# Side-chain replacements in a minibinder against a bacterial YokE-like PH domain-containing protein

Target sequence: MGLFSKKPKELEYDTADCVNKKTRMRELFNEAVADGDTYEILHATETSSKFEKGFVFNTNTTTFYYYILGYRKSDCKIVLVQTDRELTRHSDAFFVDMDAVVNVYYNPKQIQACLIYKKGYSSYGEILTIEDIGSKTMFGIANMVQKEEREAFLDFLESVRSRLEQAGYKLDKWKRQ

Starting binder sequence: MKLEKLPGADPETRLHLWRGTFEDGGETVVINFSAYPAGASDAEVVRYIQRKAAEVLAERAAQ

Modelled complex:
């Protein structure tokens, strides 16, 4: 420790709950993914919204999807394991087809990592919110602090972008802040 | 489904906003309702909301 301690953030949270949730995420991921210990993991949230104007009701339906996001630098793999908000169960692992990825970027204002895929003549994307204690996502995961995990994942995404540039894709300027 | 009447009324319509929240297959689904018949009782609004939630669940099951 240096002569002065770093000025801590003033955010208070249940640190035991954070540790428990990260432990549970590792357990669920390792159940879903063979050799799961070789992946770095973090929590991500995705939303889908639909607005309907009706004769009787106007409704906005938002679905929140919760993921344990795994990545591995050695072979450039990304894996999504869907879970519930309380981390009690998991889906089968979904391995992102990295050969189909044509763009990767980060939106620092929304704390969102974006993967853009080519599918035939169309494209589509995953927009993954990396929850943190300061996140404004109302139905996000509580007490999750993952700044270090996010920064490591962004380092990985920079390496994915470098591979895309080497393959001839012209990408926008990378922004982390 | 958790159902809540949100604080504050729309200043123009004087109707309260309502929010329904439920879990389906590990996903959290949130439905916000902002228009319903003028003069409807809370019970009538709840019935409309329950019907919409059932429609959303049926649509999700068909996918």
């Amino acid at each position: 420790m240096g002569l002065f301690s770093k000025k801590p953030k003033e955010l208070e949270y249940d640190t035991a709950d954070c540790v428990n949730k990260k432990t549970r995420m590792r357990e669920l991921f390792n159940e879903a993914v063979a050799d799961g210990d070789t992946y770095e993991i973090l929590h991500a949230t995705e939303t889908s919204s639909k607005f309907e104007k009706g004769f009787v009701f106007n409704t906005n339906t938002t679905t929140f999807y919760y993921y344990i996001l795994g990545y591995r630098k050695s072979d450039c793999k990304i894996v999504l394991v869907q879970t519930d908000r309380e981390l009690t169960r998991h889906s089968d692992a979904f391995f992102v087809d990295m050969d189909a990825v044509v763009n990767v970027y980060y939106n620092p204002k929304q704390i969102q990592a974006c993967l853009i895929y080519k599918k035939g003549y169309s494209s589509y994307g995953e927009i993954l919110t990396i929850e943190d204690i300061g996140s404004k996502t109302m139905f996000g995961i509580a007490n999750m602090v993952q700044k270090e995990e996010r920064e490591a994942f962004l380092d990985f995404l920079e390496s994915v972008r470098s591979r895309l540039e080497q393959a001839g894709y012209k990408l926008d300027k990378w922004k982390r802040q | 489904m958790k159902l809540e009447k949100l604080p504050g009324a729309d200043p123009e319509t004087r109707l309260h906003l309502w929010r329904g929240t439920f879990e389906d297959g590990g996903e959290t689904v949130v439905i916000n309702f902002s228009a319903y018949p003028a003069g409807a009782s809370d019970a009538e609004v709840v019935r409309y909301i329950q019907r919409k939630a059932a429609e959303v669940l049926a649509e999700r099951a068909a996918q």

All structures and effects described here are predictions from a model, and none has been checked by experiment.

Design 1. Leucine in place of Lys52, in the binder's helix, was strongly disfavored by the calculation relative to the starting sequence, which served as the reference. The lysine had formed a salt bridge with target Glu52 and rested against target Thr59. The variant could not be placed reliably, plausibly because leucine cannot pair with that charge.

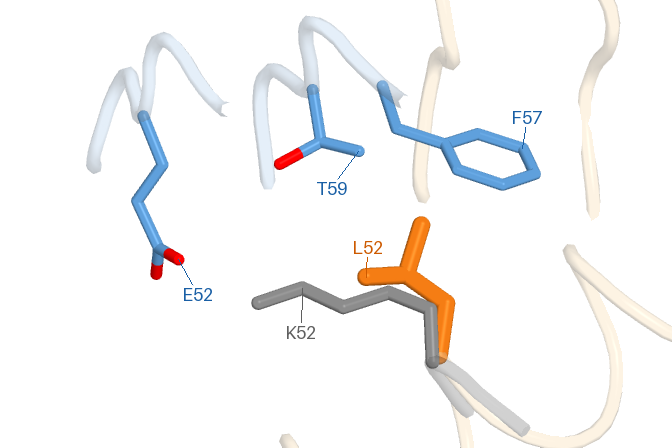
Leucine (orange) in place of Lys52 (gray), overlaid on the reference pose, with target Glu52, Phe57 and Thr59 (blue). In every panel, a dashed line is a polar contact in that particular model; the text counts only contacts that most of the models share.

Design 2. With leucine in place of Arg60, further along the helix, predicted binding was much weaker. The arginine had only grazed target Thr63, and the variant had no dependable pose. So slight a contact does not explain the loss.

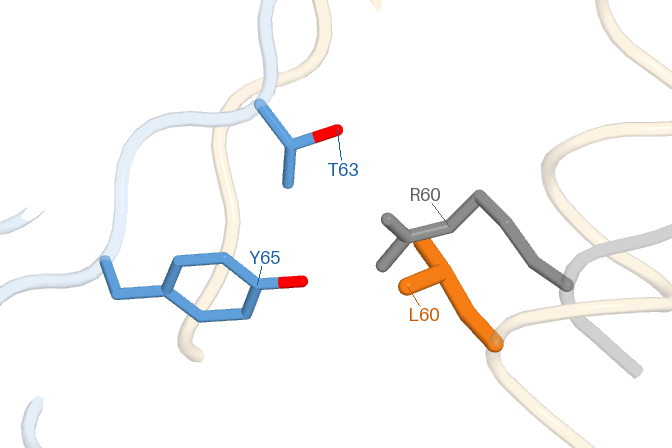
Leucine in place of Arg60, with target Thr63 and Tyr65.

Design 3. Threonine in place of Ile31, in the binder's third strand, was computed to be highly unfavorable. Isoleucine had lain across target Thr59 and Thr61. The new complex was uncertain, but a smaller, more polar side chain would probably cover those threonines less well.

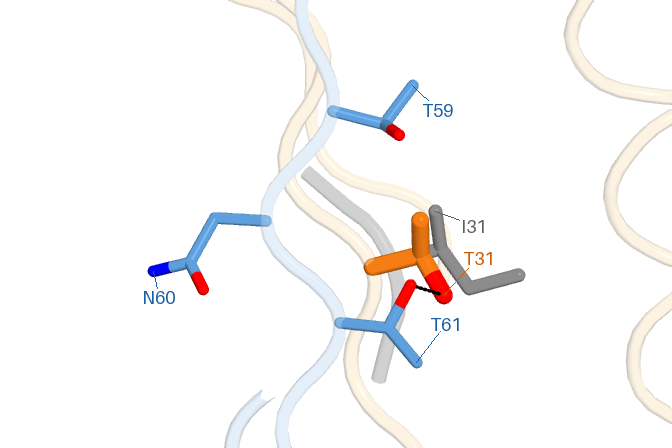
Threonine in place of Ile31, with target Thr59, Asn60 and Thr61.

Design 4. Alanine in place of Gly26, in the loop before the third strand, was predicted to be deleterious. Glycine had lightly brushed target Tyr66, Thr83, Asp84, Arg85 and Arg89. No clear pose emerged for the variant; the loop may need a backbone shape that glycine adopts more easily.

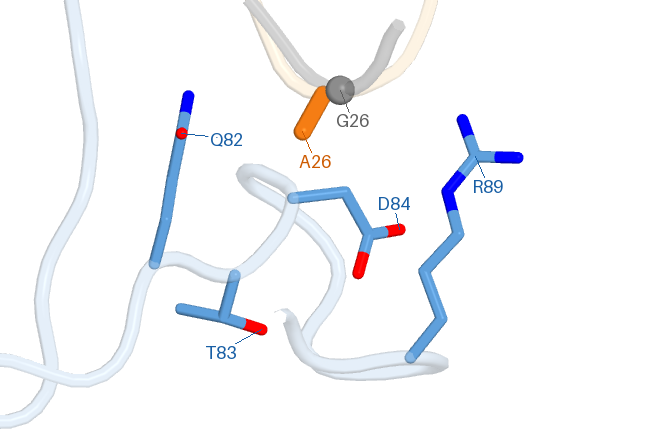
Alanine in place of Gly26, with target Gln82, Thr83, Asp84 and Arg89.

Design 5. Tyrosine in place of Arg19, in the second strand, was disfavored by the calculation. Arginine had leaned on target Met138, whereas the variant's placement was unresolved. A rigid ring may follow this surface less readily than a long, flexible chain.

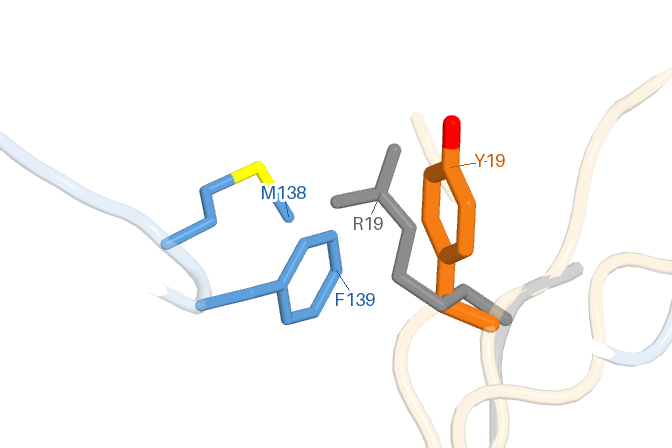
Tyrosine in place of Arg19, with target Met138 and Phe139.

Design 6. Arginine in place of Asn32, in the third strand, was predicted to be neutral and was not kept. Both residues hydrogen-bonded to target Asn60 backbone to backbone, which probably explains the tolerance. A salt bridge from binder Glu59 to target Lys50 disappeared at no evident net cost.

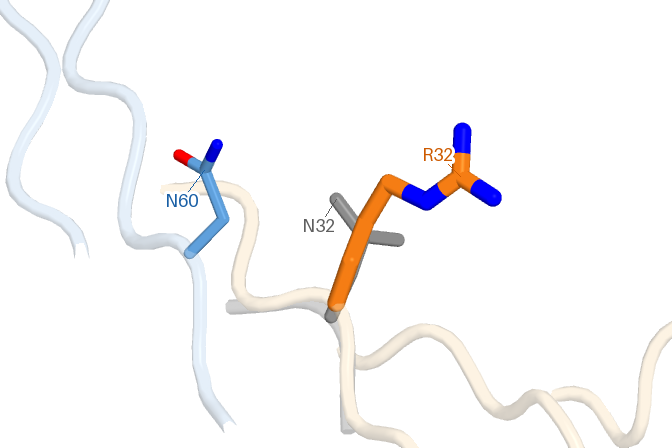
Arginine in place of Asn32, with target Asn60.

Design 7. Isoleucine in place of Val30, in the same strand, gave weaker predicted binding. Valine had paired with the backbone of target Thr62 and nestled against target Phe64 and Phe139. The variant lacked a reliable pose, suggesting that even an extra methylene can disturb the fit beside these rings.

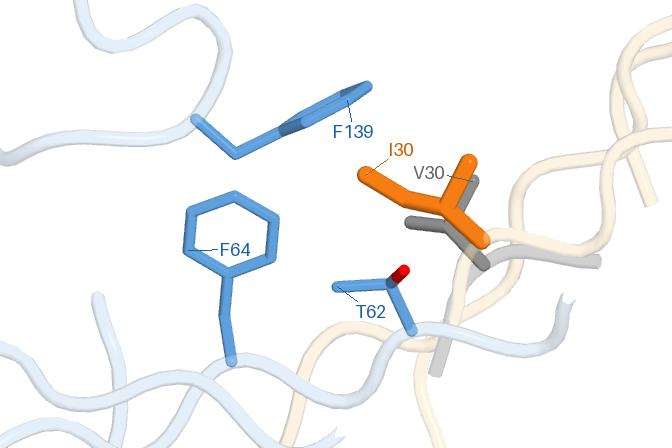
Isoleucine in place of Val30, with target Thr62, Phe64 and Phe139.

Design 8. Leucine in place of the neighboring Val29 was predicted to be strongly deleterious. Valine had made only glancing contact with target Thr61, Thr62 and Thr63, and the variant could not be positioned with confidence. The contacts explain little, though beta-branched valine may help keep the strand extended.

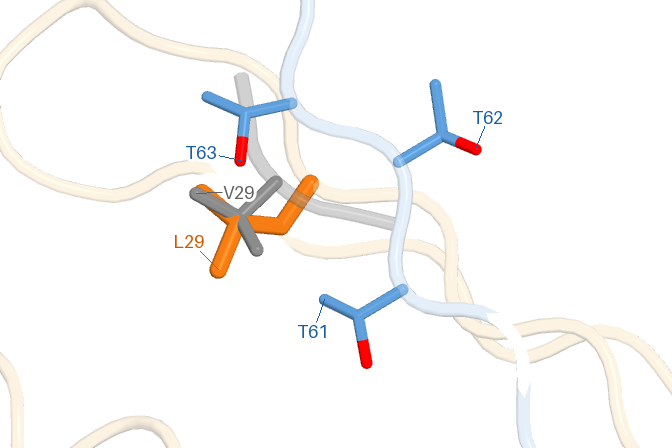
Leucine in place of Val29, with target Thr61, Thr62 and Thr63.

Design 9. Isoleucine in place of Ala35, at the end of the third strand, left predicted binding about the same. It settled against target Val56 and Phe57, which alanine had hardly reached. Binder Arg19 gained contact with target Phe139, while binder Ile49 left target Phe57. These shifts may have canceled out, and alanine was retained.

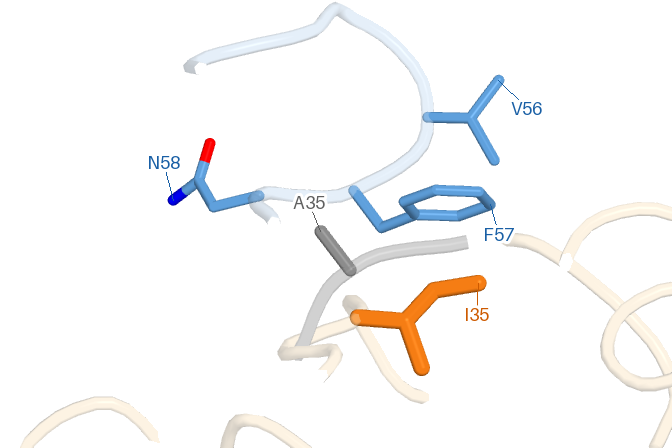
Isoleucine in place of Ala35, with target Val56, Phe57 and Asn58.

Design 10. Proline in place of Ser34, in the third strand, was heavily disfavored by the calculation. Serine's backbone had hydrogen-bonded to that of target Asn58. Proline lacks an amide hydrogen and distorts strands, a likely reason why no convincing complex was obtained.

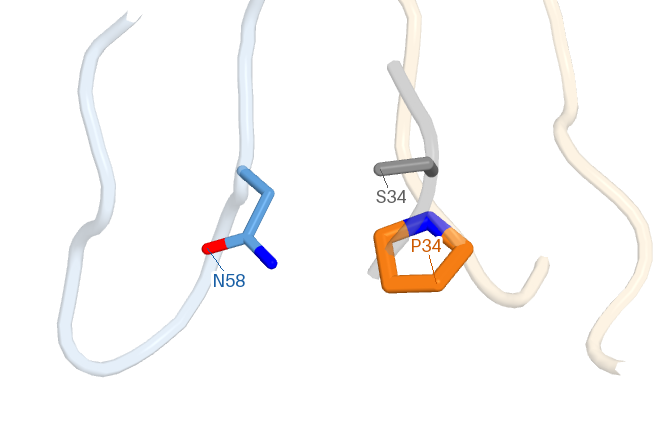
Proline in place of Ser34, overlaid on the reference pose, with target Asn58.

Design 11. Arginine in place of Glu27, at the start of the third strand, was computed to be neutral and was set aside. It kept the contacts with target Thr63 and Tyr65 but lost the hydrogen bond to target Gln82, while binder Arg19 reached target Phe139. A negative charge therefore seemed dispensable here.

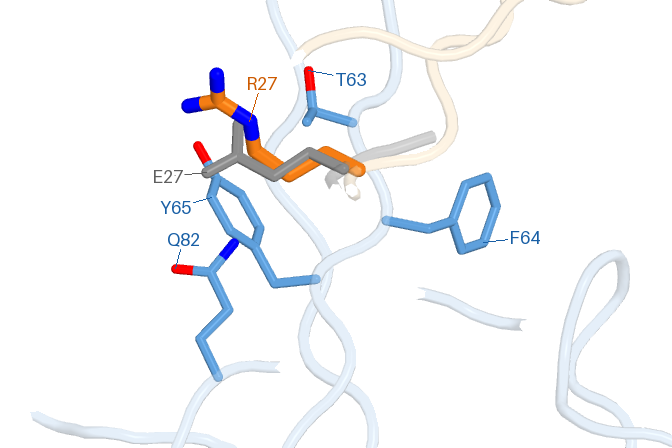
Arginine in place of Glu27, with target Thr63, Phe64, Tyr65 and Gln82.

Design 12. With glutamate in place of Val30, predicted binding was far weaker. The variant had no trustworthy pose. Setting a carboxylate where valine had met target Phe64 and Phe139 would presumably strip it of water without offering a polar partner.

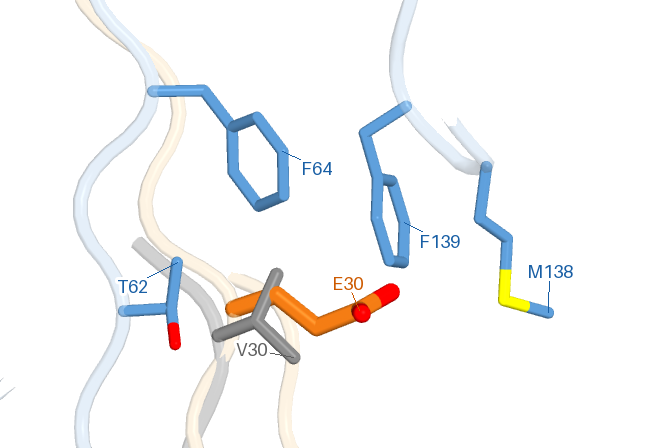
Glutamate in place of Val30, overlaid on the reference pose, with target Thr62, Phe64, Met138 and Phe139.

Design 13. Aspartate in place of Glu27 was favored by the calculation, and this design became the reference. The shorter acid still lay against target Thr63 and Tyr65 and hydrogen-bonded to target Gln82. Binder Val56 took over from binder Ile31 against target Thr61, while binder Ile49 and Lys52 drew away from target Phe57 and Thr59, respectively. The contacts give no clear reason for the gain, though aspartate may make the same bond with less flexibility to surrender.

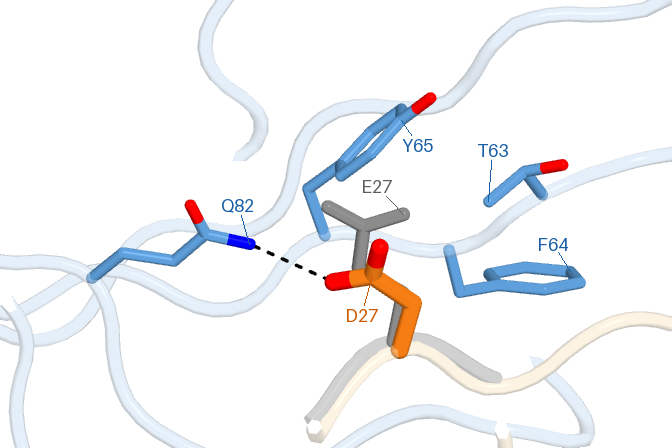
Aspartate in place of Glu27, with target Thr63, Phe64, Tyr65 and Gln82.

Design 14. Valine in place of Phe33, in the third strand, was predicted to be highly beneficial and joined Asp27 in the reference. Like phenylalanine, it contacted target Phe57 and Thr59. Binder Tyr48 now touched and hydrogen-bonded to target Thr59, while contacts lapsed between binder Tyr36 and target Val56, and between binder Val56 and target Thr61. A compact, strand-favoring residue may have let strand and helix fit the target more comfortably.

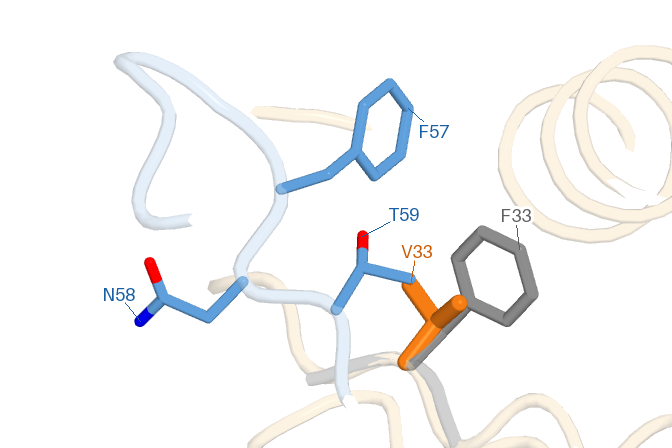
Valine in place of Phe33, with target Phe57, Asn58 and Thr59.

Design 15. Leucine in place of Thr28, in the third strand, made no appreciable difference to predicted binding and was not adopted. Backbone pairing with target Phe64 persisted, as did contact with target Tyr66 and Phe139. Leucine gave up the hydrogen bond to Tyr66 but added packing against target Phe64 and Arg85, apparently an even trade.

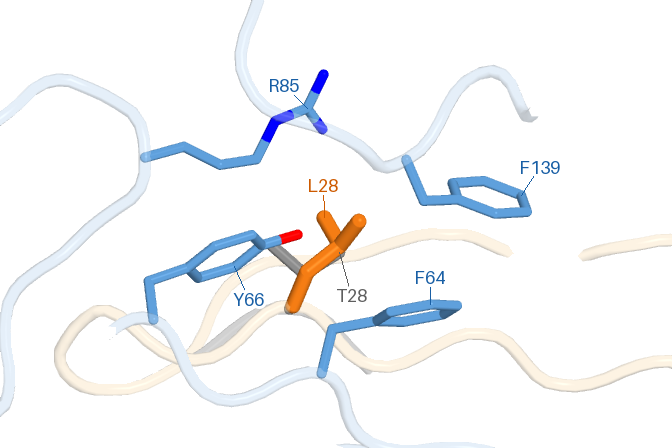
Leucine in place of Thr28, with target Phe64, Tyr66, Arg85 and Phe139.

Design 16. Arginine in place of Glu23, in the second strand, together with glycine in place of Ala40, in the loop before the helix, was computed to be unfavorable. Arginine turned a like-charge approach to target Glu86 into a salt bridge, and binder Tyr36 gained packing and backbone pairing with target Val56. Glycine, however, lost alanine's contact with target Phe57 and only skimmed target Val56. That loss, or a looser loop, may have outweighed the gains, but the replacements were not tested separately.

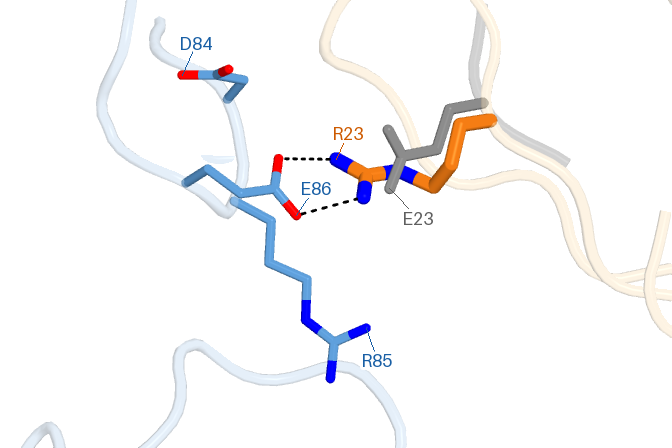
Arginine in place of Glu23, with target Asp84, Arg85 and Glu86.

Design 17. With asparagine in place of Val29 and glutamate in place of Ser34, both in the third strand, predicted binding was weaker. Asparagine hydrogen-bonded to target Thr63, and glutamate added a hydrogen bond to target Asn58 while preserving the backbone pairing. Binder Tyr36 also bonded to target Asn58 and gained packing and backbone pairing with target Val56. The added contacts do not explain the result. Losing valine's strand preference would agree with design 8, although neither replacement was isolated.

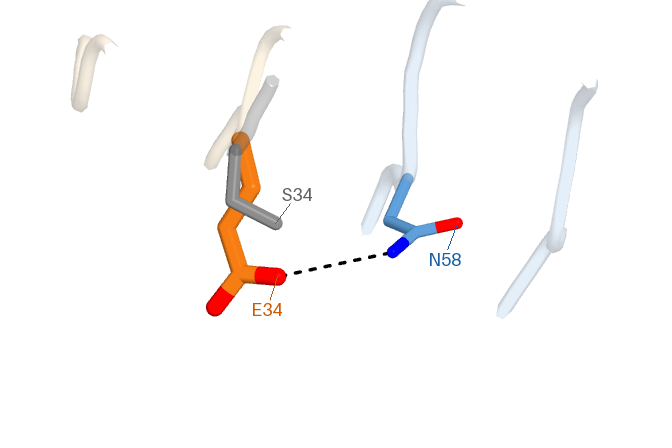
Glutamate in place of Ser34, with target Asn58.

Design 18. Leucine in place of Gly39, in the loop before the helix, combined with glutamate in place of Asp42, in the helix, was predicted to be beneficial, and both entered the reference. Leucine rested on target Val56, which glycine had scarcely met, while position 42 had no lasting target contact before or after. Binder Tyr48 lost its hydrogen bond and packing with target Thr59. The new nonpolar contact is a plausible source of the gain, but glutamate's greater helix preference could also have contributed.

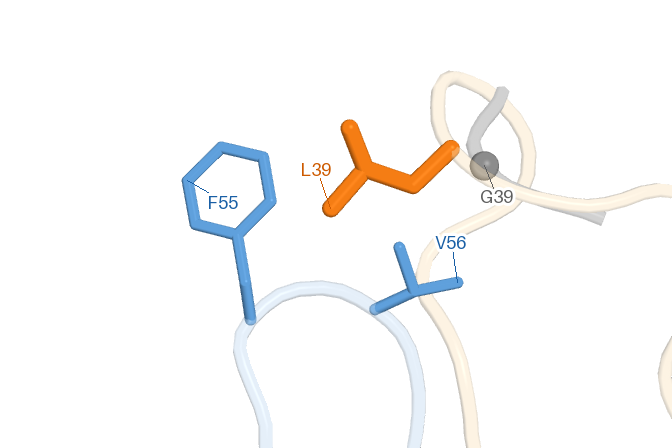
Leucine in place of Gly39, with target Phe55 and Val56.

Design 19. Tryptophan in place of Val30, in the third strand, with isoleucine in place of Tyr48, in the helix, was strongly disfavored by the calculation. Tryptophan kept the backbone pairing with target Thr62 and the contacts with target Phe64 and Phe139, and isoleucine still met target Phe57. However, binder Arg19 lost target Met138 and Phe139, and binder Thr21 also lost Phe139. The bulky indole may have crowded these neighbors away, though the replacement at position 48 could share responsibility.

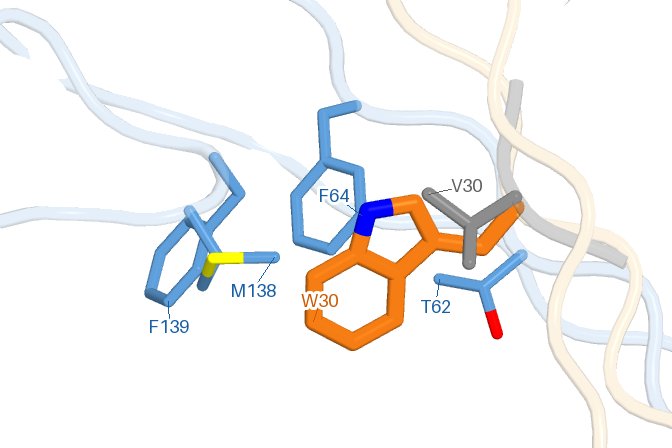
Tryptophan in place of Val30, with target Thr62, Phe64, Met138 and Phe139.

Design 18 was the best overall, carrying Asp27, Val33, Leu39 and Glu42. Its interface was modeled with confidence, and its predicted binding was much stronger than that of the starting binder.

Final binder sequence: MKLEKLPGADPETRLHLWRGTFEDGGDTVVINVSAYPALASEAEVVRYIQRKAAEVLAERAAQ

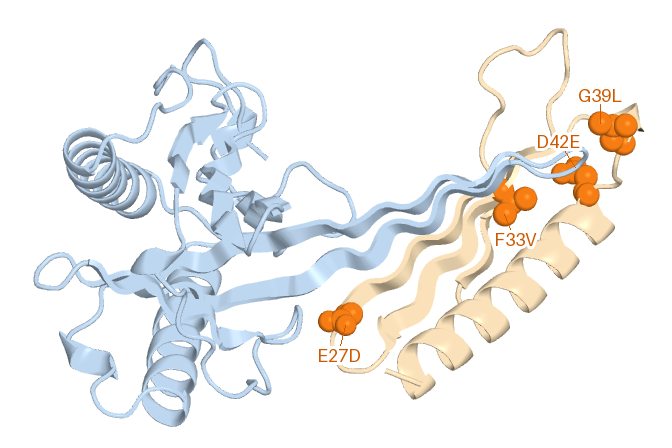
The final complex, with the target pale blue, the binder pale orange and side chains that differ from the start as orange spheres.

For this target, the predictions favor a binder strand whose positions 28, 30, 32 and 34 pair with the backbone of target Phe64, Thr62, Asn60 and Asn58. Along it they prefer beta-branched nonpolar residues: Val29, Ile31, Val30 against target Phe64 and Phe139, and Val33 against target Phe57 and Thr59. Aspartate was the best residue tried at binder position 27, beside target Gln82, while positions 28, 32 and 35 accepted larger side chains without benefit.

Around the strand, the favored design covers target Val56 with Leu39, introduced together with Glu42, and target Phe57 with Ala35, Ala40, Val45 and Tyr48. It keeps binder Lys52 paired with target Glu52 and binder Arg19 against target Met138 and Phe139, and retains Gly26 and Arg60. The calculations argue against proline in the paired strand, negative charge or extra bulk at position 30, and leucine at positions 29, 52 or 60. Added hydrogen bonds or salt bridges did not guarantee stronger predicted binding.